Minibinder design against a bacterial DUF2795 domain-containing protein

The binder covers a surface of a bacterial DUF2795 domain-containing protein that runs from a proline-rich loop near the N-terminus, across a short helix, to a helix near the C-terminus. It is a helical minibinder of 91 residues, and its second helix makes most of the contacts. All structures and binding outcomes here are predictions, with no experimental measurements behind them.

Target sequence: MPEFYPPEPESDKKYPFGTKAILSVFKETKFPITRQEILQNYGNKEVEYKTGETMKVSEIFGDTKVDKFNSPDDLVQVFHEKLSQQ

Starting binder: MVEELRREQERLFRRLKRIYEKYAKKYEPLMDEDMLDFMWNLFYDLEYMGKLIDRNKDNPEKIKSIKNWYEQTKESLNKFIKKLEEIARKQ

Folding the sequences together gives this model.
Amino acid sequence: MPEFYPPEPESDKKYPFGTKAILSVFKETKFPITRQEILQNYGNKEVEYKTGETMKVSEIFGDTKVDKFNSPDDLVQVFHEKLSQQ
Amino acid sequence: MVEELRREQERLFRRLKRIYEKYAKKYEPLMDEDMLDFMWNLFYDLEYMGKLIDRNKDNPEKIKSIKNWYEQTKESLNKFIKKLEEIARKQ
């Protein structure tokens, strides 16, 4: 029974790749959110950013200069900036 | 240049949409959940990439970062196509 629509992310069970993975971790999050709140509430969660490789949320957001995130776009931007440093 | 990167991102996004409509829908029942999630992450990556190119067009450091992201996404799409070809070959 195939249907054309994106699957909904399931943050508790799968963290697929890249942008979908980071959005899945934060799908219940209310914005704005501070960097400190991210580290406190999500820091130990793992994001699979490519096949077989994970990064903790604390590794992604721990050293960014961005202190306040007004939307998921800000999360995605910082996430991919961190990946470019790897 | 930023304009070239945006055109390349749009071209890659059109390629993904075409592959999905013409090929991936046919084999979707044979994809496991990880392959489906990988495919849909490509859609999310390319959508956000366009937004972030537009937002950061005046920042060369961020555009350089997005260029790296584009190259990785292009490689991921090629891997997805190869997996799709393997499924098609087994049918």
């Amino acid at each position: 029974m195939p249907e054309f629509y994106p699957p909904e992310p399931e943050s508790d069970k799968k963290y697929p790749f890249g942008t979908k993975a980071i959005l899945s971790v934060f799908k219940e999050t209310k914005f704005p959110i501070t960097r400190q709140e991210i580290l406190q509430n999500y820091g130990n969660k793992e994001v699979e950013y490519k096949t077989g490789e994970t990064m903790k949320v604390s590794e992604i957001f721990g050293d960014t200069k961005v202190d306040k995130f007004n939307s998921p776009d800000d999360l995605v931007q910082v996430f991919h900036e961190k990946l470019s440093q790897q | 240049m930023v304009e070239e990167l945006r055109r390349e991102q749009e071209r890659l996004f059109r390629r993904l949409k075409r592959i999905y409509e013409k090929y991936a829908k046919k084999y979707e029942p044979l994809m496991d959940e990880d392959m489906l999630d990988f495919m849909w992450n490509l859609f999310y990556d390319l959508e956000y990439m366009g937004k972030l190119i537009d937002r950061n067009k005046d920042n060369p450091e961020k555009i350089k970062s997005i260029k790296n992201w584009y190259e990785q996404t292009k490689e991921s799409l090629n891997k997805f196509i190869k997996k799709l070809e393997e499924i098609a070959r087994k049918q």

Each design makes one substitution in the parent sequence, meaning the best binder so far, and is compared with it.

The first design makes Arg55Glu in helix 2, and predicted affinity falls. Arg55 forms salt bridges with the target's Asp73 and Asp74, whereas glutamate loses them and places a negative charge near Asp73. Repulsion may contribute, though hydrophobic contacts with the target's Leu23 and Val76 are also lost. The starting binder remains the parent sequence.

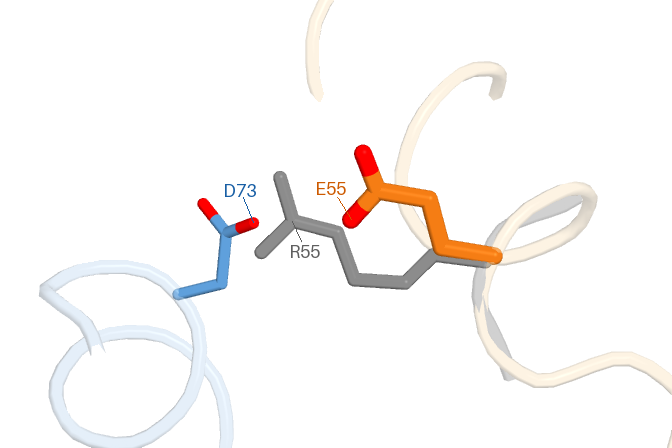
Arg55Glu near target Asp73, with the old binder overlaid on the new pose, the old side chain gray, the new one orange and the target blue. Each close-up shows one of several predicted models, with close polar atoms joined by dashes; the description keeps to bonds found in a majority of the models.

Lys51Arg, one helical turn away, raises predicted affinity. Both side chains form a salt bridge with the target's Asp73, and the binder's Phe43 now also touches target Phe4. Arginine's broad guanidinium group may meet the carboxylate with better geometry than lysine's amine does. This design becomes the parent sequence.

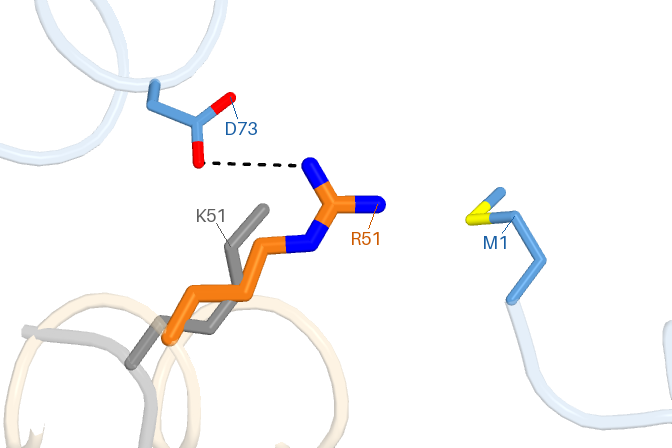
Lys51Arg with target Met1 and Asp73.

With Glu33Asp, at the start of helix 2, predicted affinity holds steady. Glutamate makes a salt bridge to the target's Lys13, while the shorter aspartate only rests against it. That ion pair appears to contribute little, and Glu33 stays.

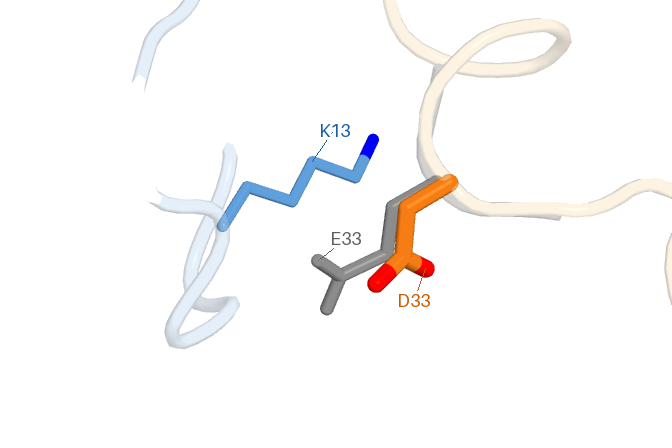
Glu33Asp beside target Lys13.

Predicted affinity falls with Tyr44Glu, in the middle of helix 2. The tyrosine lies against the target's Tyr5, Thr19, Lys20 and Leu23, of which glutamate keeps only Thr19. The pose shifts, and the binder's Phe38 leaves target Phe17. A smaller, charged side chain probably cannot replace the ring's broad contact, so Tyr44 is retained.

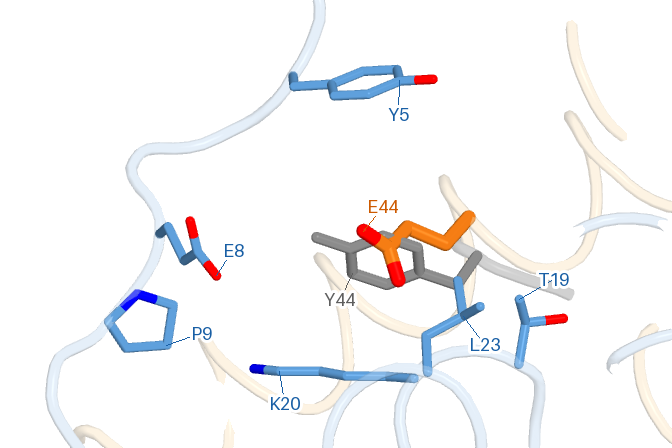
Tyr44Glu among target Tyr5, Glu8, Pro9, Thr19, Lys20 and Leu23.

Leu36Lys, also in helix 2, brings a rise in predicted affinity. Neither side chain touches the target consistently, so direct contacts do not explain the result. Elsewhere, the binder's Tyr20 meets target Pro6, while its Asp34 forms a salt bridge with target Lys13 and its Asp37 rests against that lysine. The effect may be indirect, through how the helices settle. Lys36 joins the parent sequence.

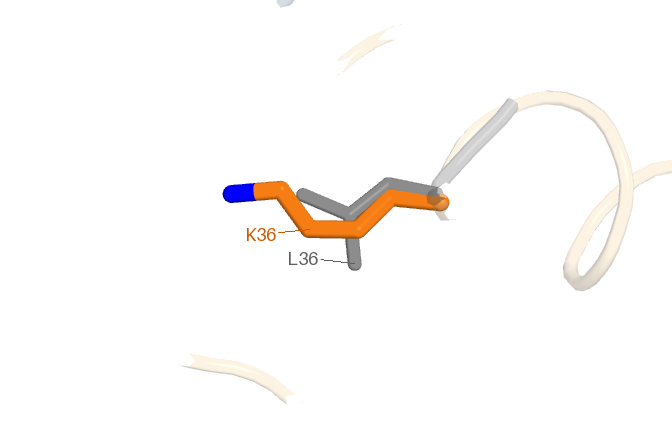
Leu36Lys, with no target residue near enough to be drawn.

The next design carries Tyr48Ile, and predicted affinity rises. The tyrosine in helix 2 touches the target's Leu23, Asp73 and Val76, and isoleucine keeps the latter two. The binder also gains contacts from Lys17 to target Tyr5, Asp37 to target Phe17 and Trp40 to target Pro7, while giving up some around target Gly18 and Lys20. A compact hydrophobic side chain may let the helix sit more comfortably. Ile48 is carried forward.

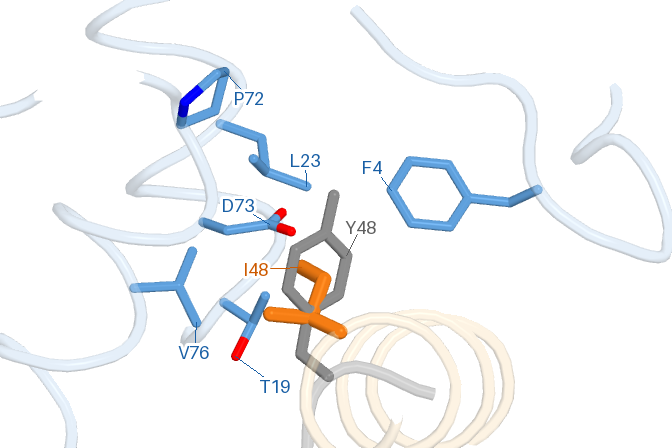
Tyr48Ile with target Phe4, Thr19, Leu23, Pro72, Asp73 and Val76.

Lys17Gln, in helix 1, leaves predicted affinity about where it was. Either side chain lies against the target's Tyr5, which suggests that this contact does not need a positive charge. The parent sequence keeps lysine.

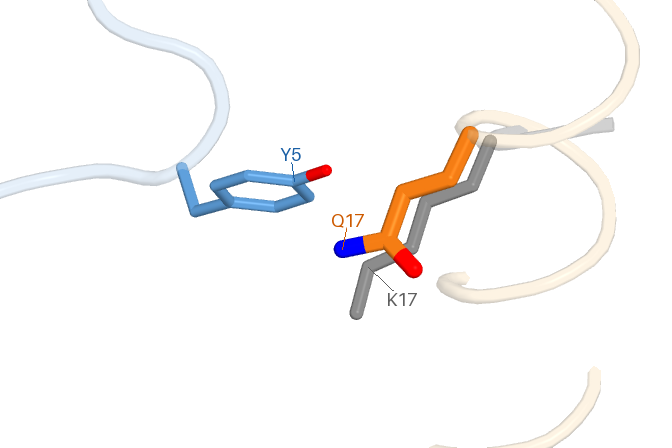
Lys17Gln against target Tyr5.

For Arg55Asp, predicted affinity is essentially unchanged. The salt bridges to the target's Asp73 and Asp74 disappear, and aspartate finds no lasting partner. In helix 3, the binder's Lys62 trades target Glu81 for Gln77, and its Ser65 hydrogen-bonds to Glu81. Aspartate may be too short to bring its charge as close to Asp73 as glutamate does, although the two are tested in different parent sequences. Arg55 stays.

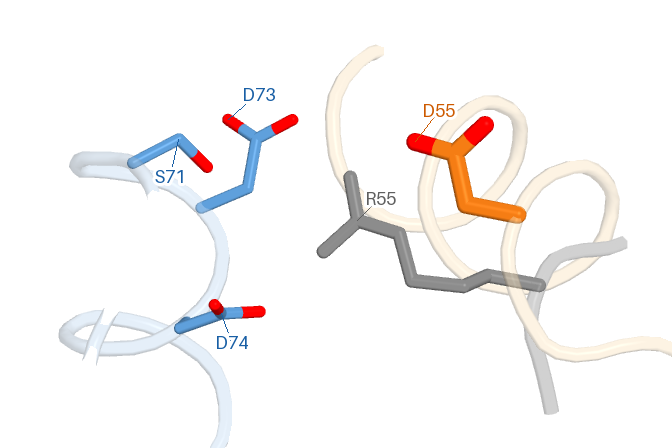
Arg55Asp near target Ser71, Asp73 and Asp74.

Trp40Glu makes little difference to predicted affinity. The tryptophan in helix 2 spreads across the target's loop from Pro6 to Pro9, whereas glutamate forms a salt bridge with target Lys20. Helix 1 also loses contacts with target Tyr5 and Pro6. The new ion pair may offset the lost packing, but the substitution is not adopted.

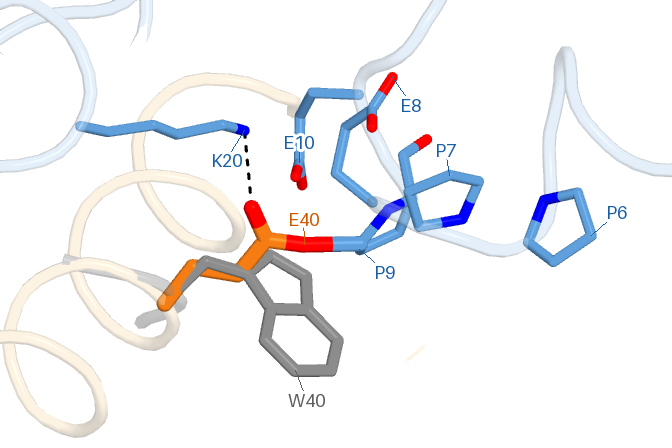
Trp40Glu with target Pro6, Pro7, Glu8, Pro9, Glu10 and Lys20.

Leu52Lys lowers predicted affinity. Like leucine, lysine at this helix 2 position touches the target's Asp73 and Gln77, and it adds a salt bridge to Asp74. However, the binder's Arg55 loses its own bridge to Asp74, and its Tyr44 loses packing against target Glu8 and Lys20. The added charge seems to take over an existing partner, and leucine may fill the space better. Leu52 is kept.

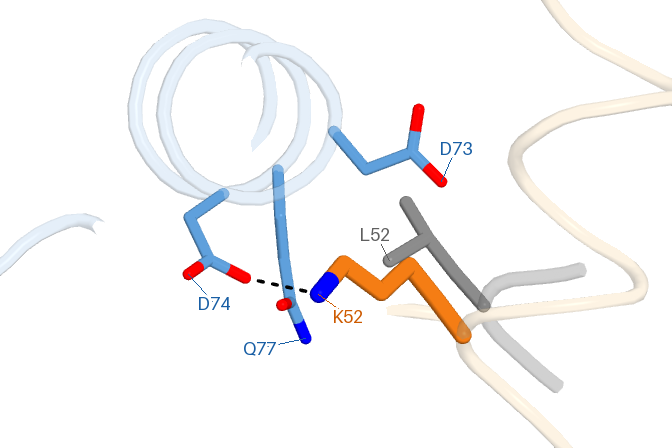
Leu52Lys beside target Asp73, Asp74 and Gln77.

With Phe43Asn, predicted affinity drops. The phenylalanine in helix 2 rests on the target's Tyr5 and Pro6, while asparagine only grazes Tyr5. The pose shifts and contacts along the loop rearrange, with the binder's Trp40 leaving target Pro7. Aromatic rings stack well on tyrosine and proline, and a small amide probably offers too little surface. The parent sequence retains Phe43.

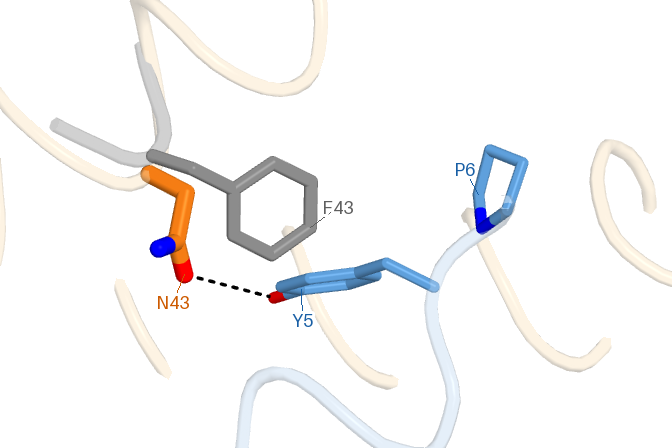
Phe43Asn next to target Tyr5 and Pro6.

Tyr44Gln gives a fall in predicted affinity. In this parent sequence, the tyrosine contacts the target's Phe4, Glu8, Lys20 and Leu23 and hydrogen-bonds to Glu8. Glutamine replaces these with hydrogen bonds to target Tyr5, and the binder's Asp45 loses its bond to target His80. Since neutral glutamine and charged glutamate both fare worse, the missing ring is the likely common cause. Tyr44 stays.

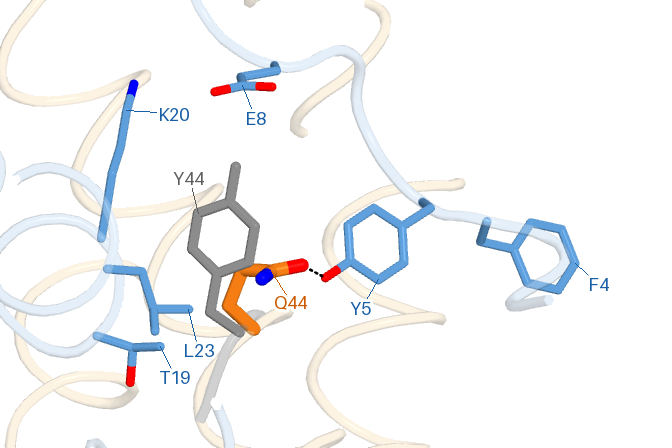
Tyr44Gln among target Phe4, Tyr5, Glu8, Thr19, Lys20 and Leu23.

Predicted affinity hardly moves with Phe38Tyr. The phenylalanine in helix 2 only brushes the target's Phe17, and tyrosine makes fuller contact with it. That closer approach seems to add little, so Phe38 remains.

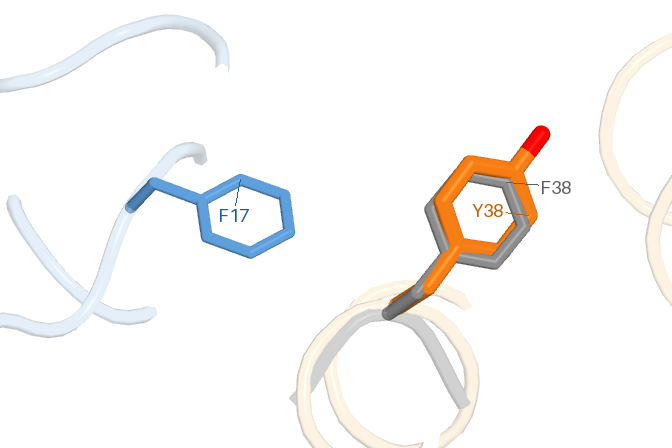
Phe38Tyr beside target Phe17.

Arg55Asn leaves predicted affinity roughly level. Asparagine gives up the salt bridges to the target's Asp73 and Asp74 and makes no stable contact of its own. As with aspartate, the binder's Ser65 hydrogen-bonds to target Glu81 while its Lys62 lets go. Arginine's bridges thus appear dispensable in this parent sequence, perhaps because other contacts compensate. The substitution is not kept.

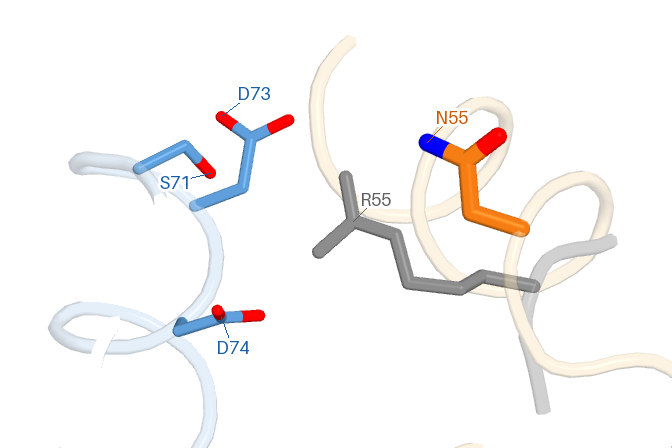
Arg55Asn near target Ser71, Asp73 and Asp74.

With Arg51Glu, predicted affinity falls sharply. The salt bridge to the target's Asp73 gives way to neighboring negative charges, and the binder's Tyr44 loses its packing against target Glu8. Arginine outperforms lysine here and glutamate does far worse than arginine, which points to a strong preference for positive charge. Arg51 is retained.

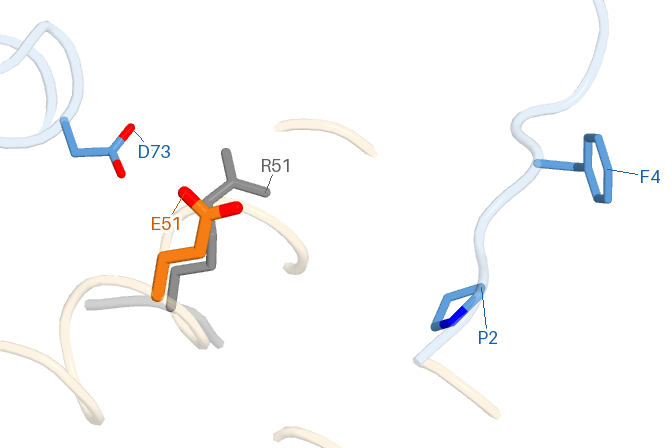
Arg51Glu with target Pro2, Phe4 and Asp73.

Lys62Leu, in helix 3, has no clear effect on predicted affinity. Lysine's salt bridge to the target's Glu81 is replaced by leucine lying against Gln77. The binder's Glu61 gains a salt bridge to target Lys65, while its Trp69 loses a hydrogen bond to target His80 and its Arg55 loses the bridge to Asp74. These exchanges may roughly cancel, and Lys62 stays.

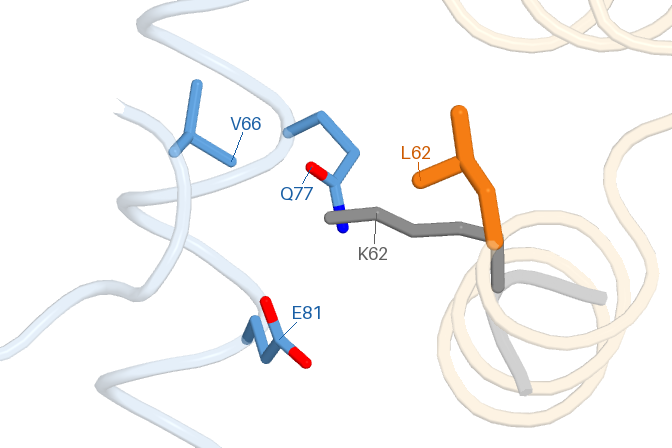
Lys62Leu with target Val66, Gln77 and Glu81.

The best design overall combines Lys51Arg, Leu36Lys and Tyr48Ile. Its predicted affinity is far above that of the starting binder, and its interface is modelled with confidence.

Final binder: MVEELRREQERLFRRLKRIYEKYAKKYEPLMDEDMKDFMWNLFYDLEIMGRLIDRNKDNPEKIKSIKNWYEQTKESLNKFIKKLEEIARKQ

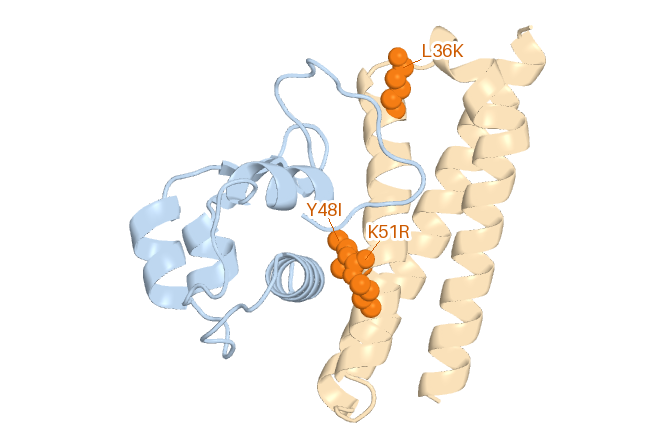
The final complex, with the target pale blue, the binder pale orange and the side chains that differ from the start shown as orange spheres.

Against this target, the predictions favor an interface carried by binder positions 43, 44, 48, 51 and 52. Position 51 wants a positive side chain, preferably arginine, facing the target's Asp73. Positions 43 and 44 favor aromatic rings, with phenylalanine on the target's Tyr5 and Pro6, and tyrosine between its N-terminal loop and Leu23. Compact hydrophobic residues suit the target's C-terminal helix, with isoleucine at 48 against Asp73 and Val76, and leucine at 52 against Asp73 and Gln77. Lysine is preferred to leucine at binder position 36, for reasons that remain unclear.

The binder's Asn41 and Asp45 hydrogen-bond around the target's Thr19, and its Trp69 lies against target His80, but these positions are never varied, so their importance is untested. Binder positions 17, 33, 38, 40 and 62 tolerate the substitutions tried, and 55 accepts aspartate or asparagine. The predictions argue against glutamate near the target's Asp73, at position 55 and above all at 51, against lysine at 52, and against trading the rings at 43 or 44 for smaller polar side chains.